The surface this binder covered was a stretch of strands and their connecting loops on a FeoA-like domain-containing protein from Verrucomicrobiota, a relative of the small proteins involved in ferrous iron transport. The binder was an antibody Fv, and I will call its heavy chain HC and its light chain LC. Both structures and binding outcomes were computational estimates, and none of them had been measured.

Here is the target sequence: MLPVIPKLTLSTAKCGEQLRVRHICPDCPHCVRLRELGFRDHVVVRKIADGAAVICLLMGTRLALGRELCDHVEVERFAA

And here is the starting design: VH: DVQLQESGPSLVKPSQTLSLTCSVTGDSIKDGIWSWIRKFPGNRLEYMGYVYDEEITFYNPSLKSRISITRDTSKNQYYLDLNSVTTEDTATYYCANDNLDYWGQGTLVTVSA VL: DIVLTQSPATLSVTPGNSVSLSCRASQSINRVLHWYQQKSHESPRLLIKFASTLLSGIPSRFSGSGSGTDFTLSINSVETEDFGMYFCQQTYDELDTFGGGTKLEIK

Backbone model:
């Protein structure tokens, strides 16, 4: 079995990176919560810190996210 | 309604550590991000940093070797320690929540010999 | 650091007249600019977030505009309770910074 290429999520991204949200699943309860917090496809988020929670700046709003939510935020690196 | 109140000494001598407490009522600090801001004479505001928990903090790079922000969830309090103060650290110190929409009343700390 | 430059430093106005306060950022911060009011012996109060979104309970005579580097706070028909300091703040970068403030005083 060949290894699956891992997708980049807010959980796996490095701190300090500028990221763009690629995908938020439309139907799951975690993704409903993420949309309530302001996550949408193509918004910019910066990962600040990683520990018991992930601290990020979502369009200038500081958020502390539980790690289970971060696994559902697929992102891509935002090239300078 | 969330309320924040600063407490601590109003006078600190140069080279000492400035230590302040923020007491939070109306909500638990456990899952929030909690900030310190100061306002110098002449009305310049400076964001000092925040604490989330024992591992996750942020400090203004201009202060990073001198500042520590900690919390005690059992007391619902968080703290500022600023080491090796000089007269340039004289300011009104505010605690505030993560998006700065709830602020304490502020406490003036004078650094003087 | 992102530097915010507010102008003018002091603005004298007769109640009933309208004013505009300027905040200029040293780099583009999109719309991630917030406005605060601080009256004597009080803590800052958030008026407007994200350049133009008025917080609940703030009088509609306050409005904000701008994007990129140039931002404006407008007060239509200034009332006596509006005198005090006004600060802009950016949260675009991980380090928040504030402008130097504009003092609004009675003419």
């Amino acid at each position: 079995m060949l290894p699956v290429i891992p997708k980049l999520t807010l959980s796996t991204a490095k701190c300090g990176e500028q990221l763009r949200v690629r995908h938020i699943c439309p139907d799951c309860p975690h993704c409903v919560r993420l949309r309530e917090l302001g996550f949408r496809d193509h918004v910019v988020v910066r990962k600040i810190a990683d520990g018991a929670a992930v601290i990020c700046l979502l369009m200038g709003t500081r958020l502390a996210l539980g790690r289970e939510l971060c696994d559902h935020v697929e992102v891509e690196r935002f090239a300078a | 309604d969330v309320q924040l109140q600063e407490s601590g000494p109003s006078l600190v001598k140069p080279s000492q550590t400035l230590s302040l407490t923020c007491s939070v009522t109306g909500d638990s600090i456990k899952d929030g991000i909690w900030s310190w801001i100061r306002k110098f004479p002449g009305n310049r505001l400076e964001y000092m940093g925040y604490v989330y928990d024992e591992e996750i903090t942020f400090y203004n790079p201009s202060l990073k070797s001198r500042i520590s922000i900690t919390r005690d969830t059992s007391k619902n309090q968080y703290y500022l320690d600023l080491n090796s103060v000089t007269t340039e650290d004289t300011a009104t110190y505010y605690c505030a929540n993560d998006n700065l929409d709830y602020w304490g009343q502020g406490t003036l700390v004078t650094v003087s010999a | 650091d992102i530097v915010l430059t507010q102008s003018p430093a002091t603005l004298s106005v007769t109640p009933g007249n309208s004013v505009s306060l300027s905040c200029r950022a040293s780099q583009s911060i999109n719309r991630v600019l917030h406005w605060y009011q601080q009256k004597s012996h009080e803590s800052p109060r958030l008026l407007i977030k994200f350049a133009s979104t008025l917080l609940s309970g703030i009088p509609s005579r306050f409005s904000g505009s701008g994007s990129g580097t140039d931002f404006t706070l407008s007060i239509n028909s200034v009332e006596t309770e509006d005198f005090g300091m006004y600060f802009c703040q950016q949260t675009y970068d991980e380090l928040d910074t504030f402008g130097g403030g504009t003092k609004l005083e009675i003419k």

Numbering runs sequentially along each chain and follows no antibody scheme. Binder residues carry the label HC or LC, and all others are the target's.

In the starting model, HC Ile33, HC Tyr52 and HC Ile56 covered a largely nonpolar patch made of the target's Gly51, Ala53, Ile55 and Ala64. Nearby, the target's Arg62 met HC Ile33, HC Tyr50, HC Asp98 and LC Asp96. The light chain also reached the loop at Gly60 and the strand residue Ile48. Each trial made one swap in the best design so far, which I will call the incumbent.

The first trial put tyrosine in place of HC Asp98, in CDR-H3, and was predicted to impair binding severely. The aspartate had shared a backbone hydrogen bond with the target's Arg62, whereas the variant could not be placed on the target with confidence. A backbone bond can in principle survive a change of side chain, so I would infer that the ring disturbed the loop, or that the negative charge had been useful near the arginine.

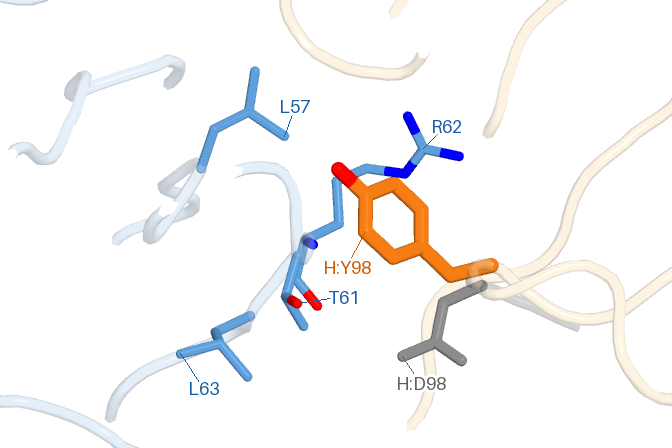
Tyrosine in place of HC Asp98, overlaid on the earlier pose near the target's Leu57, Thr61, Arg62 and Leu63, with the old side chain gray, the new one orange and target residues blue. The close-ups each come from a single predicted structure, whose polar contacts are dashed; the text follows the consensus of the predictions, so the two can differ.

Next came arginine in place of HC Ile33, in CDR-H1, and predicted affinity was far lower. The isoleucine had rested against the target's Ile55, Arg62 and Ala64, and no reliable complex emerged without it. A long, positive side chain probably suited neither the nonpolar patch nor the arginine already there.

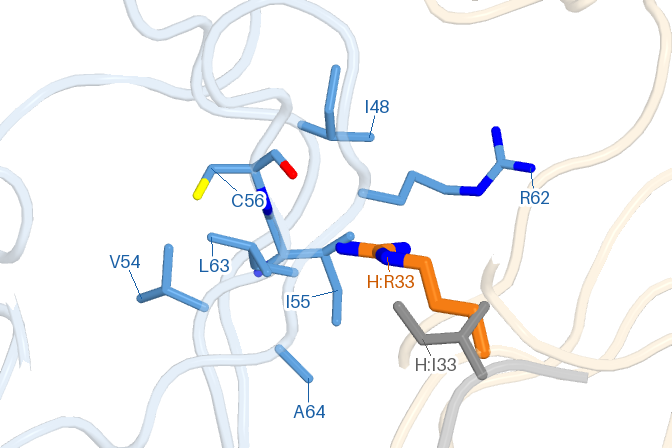
Arginine in place of HC Ile33, overlaid on the earlier pose near the target's Ile55, Arg62, Leu63 and Ala64.

With tyrosine in place of LC Phe50, in CDR-L2, predicted binding was essentially unchanged. The phenylalanine had only grazed the target's Met59, Gly60 and Thr61, while the tyrosine made hydrogen bonds to the Met59 backbone and to Thr61. Why did they bring no gain? Perhaps they merely replaced bonds those groups could already make with water. The incumbent kept its phenylalanine.

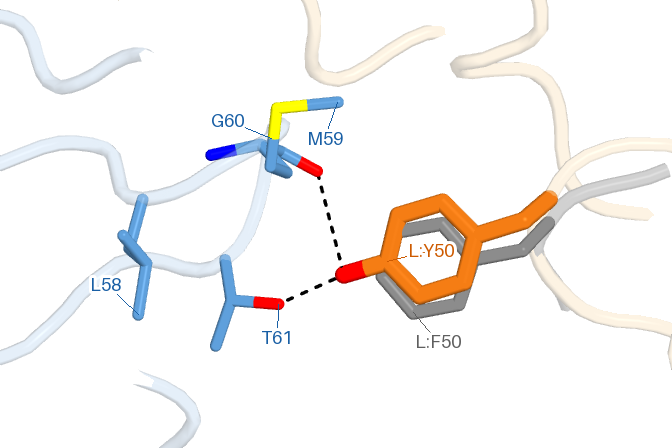
Tyrosine in place of LC Phe50, beside the target's Met59, Gly60 and Thr61.

Arginine in place of HC Tyr52, in CDR-H2, came out far behind in the prediction. The tyrosine had lain across the target's Ala53, Ile55 and Ala64, and the arginine variant had no trustworthy binding mode. Those small and aliphatic side chains offer nothing to balance a charge, so they presumably made better partners for a ring.

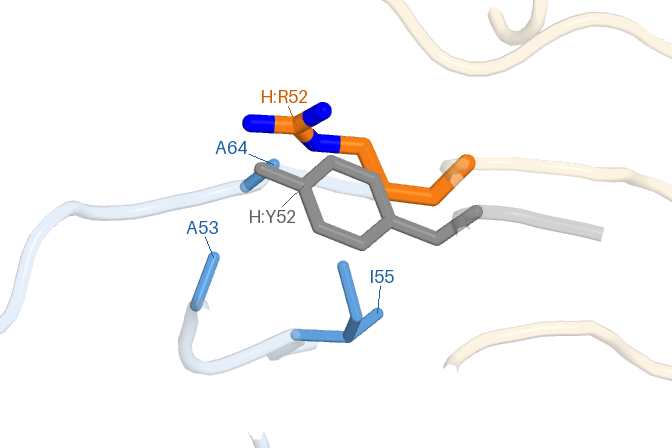
Arginine in place of HC Tyr52, with the target's Ala53, Ile55 and Ala64.

The fifth trial, tyrosine in place of HC Ile33, was expected to hurt badly. The isoleucine's fit against Ile55, Arg62 and Ala64 gave way to an uncertain pose. Tyrosine has plenty of nonpolar surface but is larger and flatter, which suggested that shape mattered at this position as well as charge.

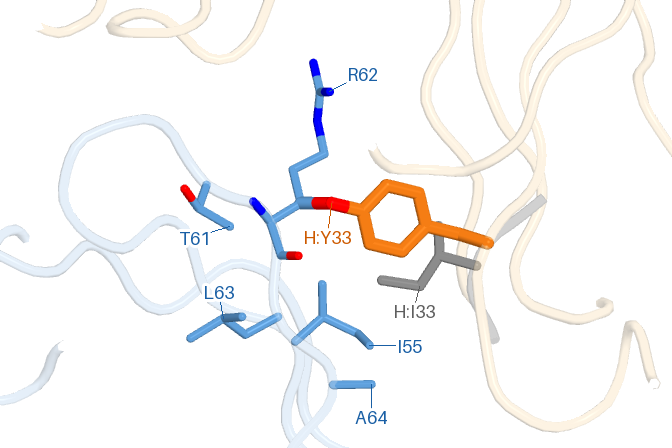
Tyrosine in place of HC Ile33, near the target's Ile55, Arg62, Leu63 and Ala64.

Leucine in place of HC Asp53, in CDR-H2, was computed to be strongly unfavorable. The aspartate had only brushed the target's Ala52, yet the leucine variant had no dependable position on the target. So faint a contact did not explain the loss. Aspartates often stabilize turns, and this one may have been holding its own loop in shape.

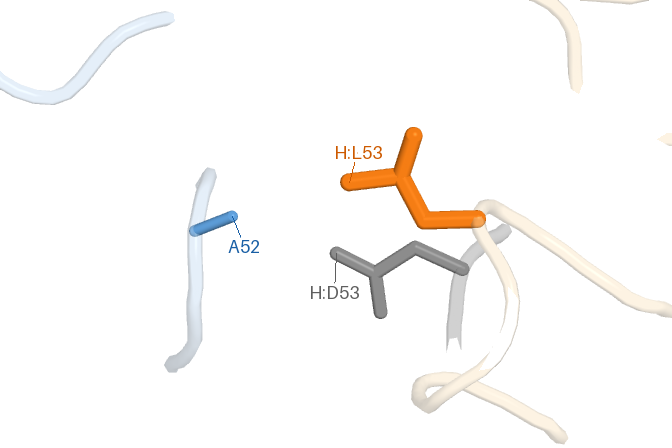
Leucine in place of HC Asp53, next to the target's Ala52.

Phenylalanine in place of HC Tyr52 came out about level in the prediction. The new ring covered Ala53, Ile55 and Ala64 just as the old one had, and HC Ile56 picked up a contact with the target's Ala49. This swap removed only the hydroxyl, so the ring seemed to be the useful part. With no clear gain, the tyrosine stayed.

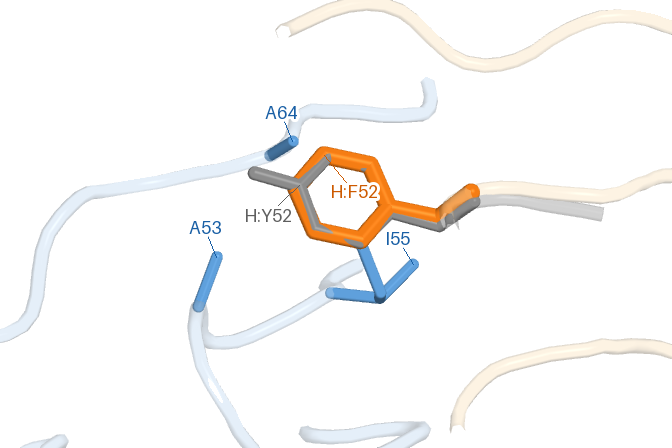
Phenylalanine in place of HC Tyr52, against the target's Ala53, Ile55 and Ala64.

Aspartate in place of HC Ile33 was predicted to impair binding greatly. One might have imagined it pairing with the target's Arg62, but the model offered no convincing complex. The isoleucine had also covered Ile55 and Ala64, where a carboxylate would be costly to bury. Taken with the arginine and tyrosine results, this pointed to a need for a compact, nonpolar side chain.

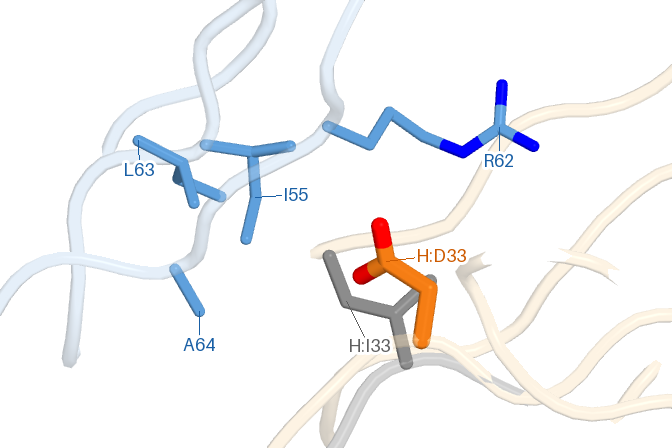
Aspartate in place of HC Ile33, overlaid on the earlier pose near the target's Ile55, Arg62, Leu63 and Ala64.

For tyrosine in place of HC Ile56, in CDR-H2, predicted affinity was much lower. The isoleucine had nestled against the target's Gly51, Ala53 and Ile55, and with tyrosine the docking became unreliable. Glycine and alanine let a partner come close to the backbone, and a long, rigid ring may not have fitted at that distance.

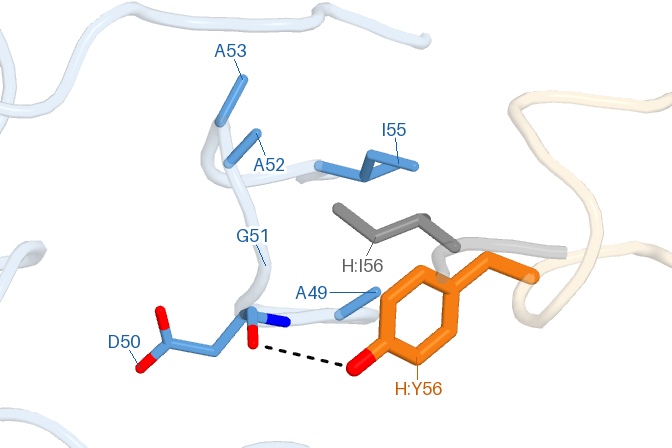
Tyrosine in place of HC Ile56, by the target's Ala49, Gly51, Ala53 and Ile55.

The tenth trial put arginine in place of HC Ser35, in CDR-H1, and was computed to be very unfavorable. The serine had made only glancing contact with the target's Arg62, and the variant did not settle into a credible pose. A small residue can matter for the room it leaves, and arginine probably crowded that space while bringing like charges together.

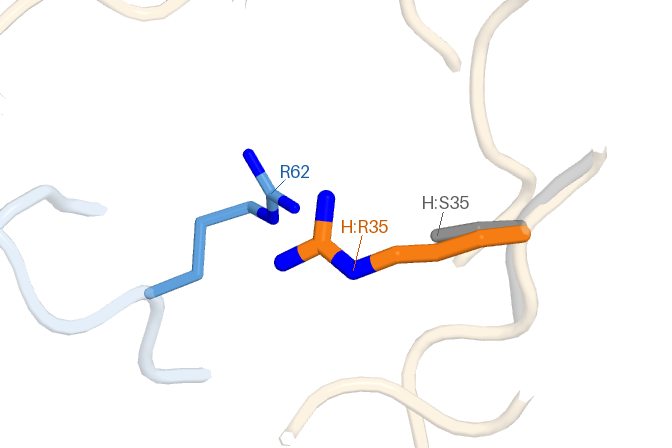
Arginine in place of HC Ser35, overlaid on the earlier pose near the target's Arg62.

Histidine in place of HC Tyr52 was expected to hurt a great deal. The tyrosine had covered Ala53, Ile55 and Ala64, but the histidine variant's placement was too uncertain to read contacts from. Histidine is aromatic too, though smaller and more polar than phenylalanine, so aromaticity alone did not appear to be enough.

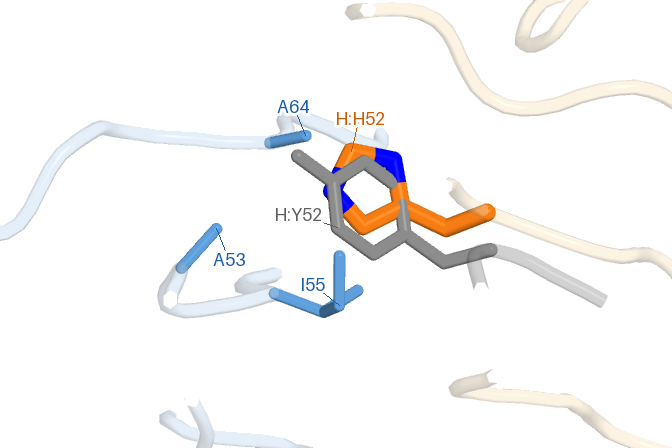
Histidine in place of HC Tyr52, with the target's Ala53, Ile55 and Ala64.

Valine in place of HC Tyr52 came out a long way behind in the prediction. Here too, no well-defined complex replaced the original packing. Valine is nonpolar but short, and it likely could not span Ala53, Ile55 and Ala64. Of everything tried at this position, only the six-membered rings of tyrosine and phenylalanine had served.

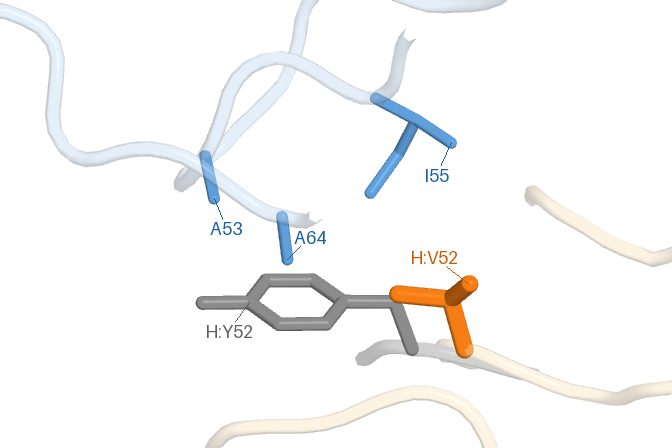
Valine in place of HC Tyr52, with the target's Ala53, Ile55 and Ala64.

Leucine in place of HC Ile56 was predicted to improve binding. It kept the isoleucine's contacts with Gly51, Ala53 and Ile55 and also reached the target's Ala49, while HC Ile33 gained a contact with Leu63. Leucine has the same volume as isoleucine but branches farther from the backbone, which may have let it follow the surface without tyrosine's bulk. Touching Ala49 was probably not the whole story, since that had also happened with HC Phe52, to no clear benefit. This design became the incumbent.

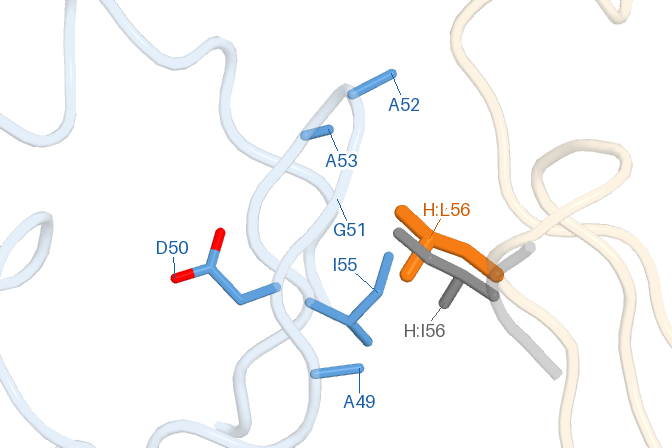
Leucine in place of HC Ile56, against the target's Ala49, Gly51, Ala53 and Ile55.

On that background, arginine in place of HC Tyr50, in CDR-H2, gave a far lower predicted affinity. The tyrosine had leaned on the target's Arg62, and the variant yielded no pose worth trusting. An aromatic face is a good neighbor for a guanidinium group, and the swap presumably exchanged that pairing for repulsion.

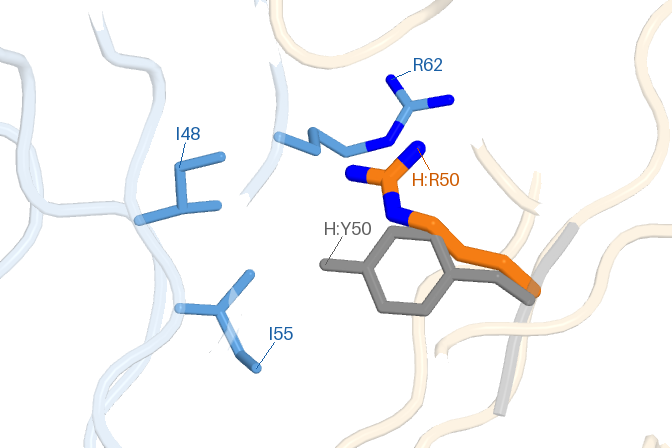
Arginine in place of HC Tyr50, near the target's Ile48, Ile55 and Arg62.

Tyrosine in place of HC Ile33, now alongside HC Leu56, was computed to be heavily unfavorable. In this incumbent the isoleucine touched Leu63 as well as Ile55, Arg62 and Ala64, and the tyrosine again left the pose in doubt. The change in CDR-H2 had apparently opened no room for a ring here.

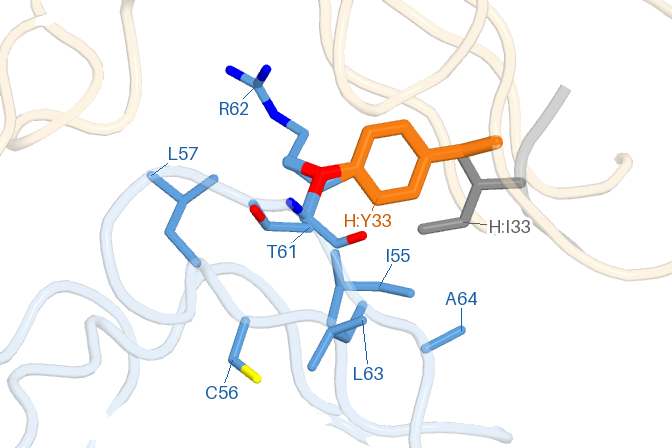
Tyrosine in place of HC Ile33, among the target's Ile55, Leu57, Arg62, Leu63 and Ala64.

Serine in place of LC Thr91, in CDR-L3, came out ahead in the prediction. Both residues hydrogen-bonded to the backbone of the target's Gly60, so the swap kept the hydroxyl and shed a methyl group. Elsewhere, HC Asn99 now packed against Arg62, and LC Val32 regained a contact with Gly60 seen in the starting model. The smaller side chain may have let the neighboring loops settle closer. The serine joined HC Leu56 in the incumbent.

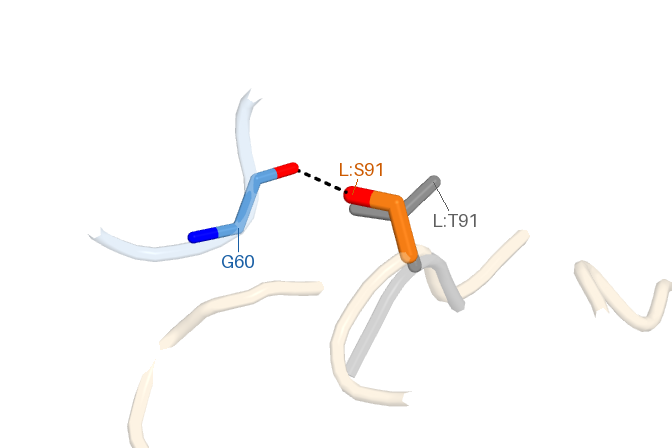
Serine in place of LC Thr91, beside the target's Gly60.

Threonine in place of LC Val32, in CDR-L1, was expected to help. The two side chains have nearly the same shape, and both rested on the target's Gly60. No new hydrogen bond to the target appeared, so the contacts did not account for the gain. A hydroxyl may simply have been more comfortable than a methyl beside the loop's polar backbone. This swap was carried forward.

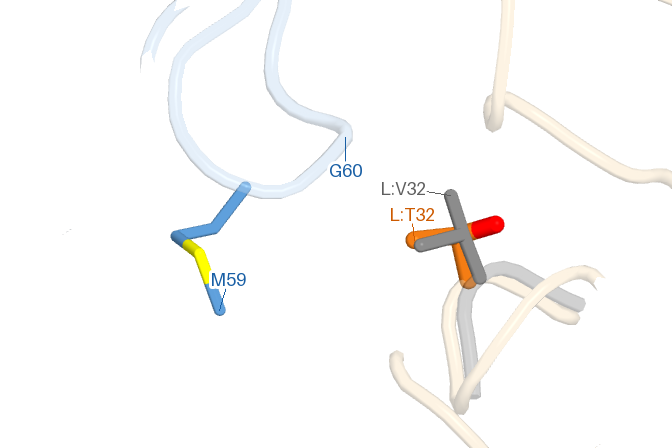
Threonine in place of LC Val32, next to the target's Met59 and Gly60.

Lysine in place of HC Thr57, in CDR-H2, left predicted affinity about where it was. Neither residue made a lasting contact with the target. The added charge was probably tolerated because it lay outside the interface, and the threonine was retained.

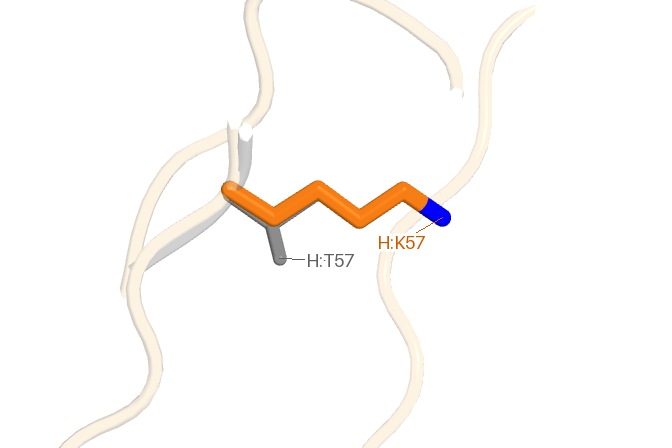
Lysine in place of HC Thr57, with no target residue close enough to be drawn.

The best design overall therefore carried leucine in place of HC Ile56, serine in place of LC Thr91 and threonine in place of LC Val32. It came out far ahead of the start in the prediction, with a confidently modelled interface.

Here is its sequence: VH: DVQLQESGPSLVKPSQTLSLTCSVTGDSIKDGIWSWIRKFPGNRLEYMGYVYDEELTFYNPSLKSRISITRDTSKNQYYLDLNSVTTEDTATYYCANDNLDYWGQGTLVTVSA VL: DIVLTQSPATLSVTPGNSVSLSCRASQSINRTLHWYQQKSHESPRLLIKFASTLLSGIPSRFSGSGSGTDFTLSINSVETEDFGMYFCQQSYDELDTFGGGTKLEIK

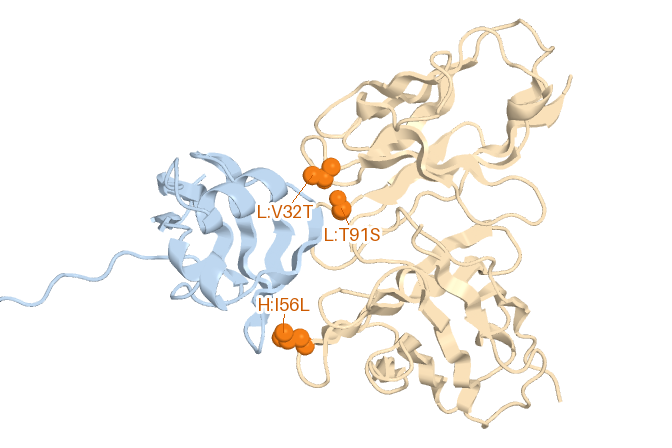
The whole final complex, with the target pale blue, the binder pale orange and the side chains that differ from the start as orange spheres.

So what did this target want? Over the nonpolar patch from Ala49 to Ile55, together with Leu63 and Ala64, the predictions favored closely fitted hydrophobic side chains: isoleucine at HC 33, tyrosine or phenylalanine at HC 52, and leucine at HC 56.

Around the target's Arg62, they favored aromatic, acidic and polar partners. In the final model HC Tyr50 packed against it and LC Asp96 formed a salt bridge, while the framework residue HC Tyr47 supplied a hydrogen bond. HC Asp98, HC Asn99 and LC Glu94 made hydrogen bonds with it that involved backbone atoms, and the last two also touched Thr61 and Ile48, respectively. Of these positions, only HC 50 and HC 98 were varied. At the Gly60 loop, the preference was for small hydroxyl-bearing residues, serine at LC 91 and threonine at LC 32, with either phenylalanine or tyrosine at LC 50.

The predictions argued against arginine near the target's Arg62, charge over the nonpolar patch, tyrosine at HC 33, 56 or 98, and a smaller or more polar substitute for the ring at HC 52. They also favored keeping HC Ser35 and HC Asp53, light as their contacts were. Every predicted gain came from a conservative swap that preserved an existing contact and subtly changed the side chain making it.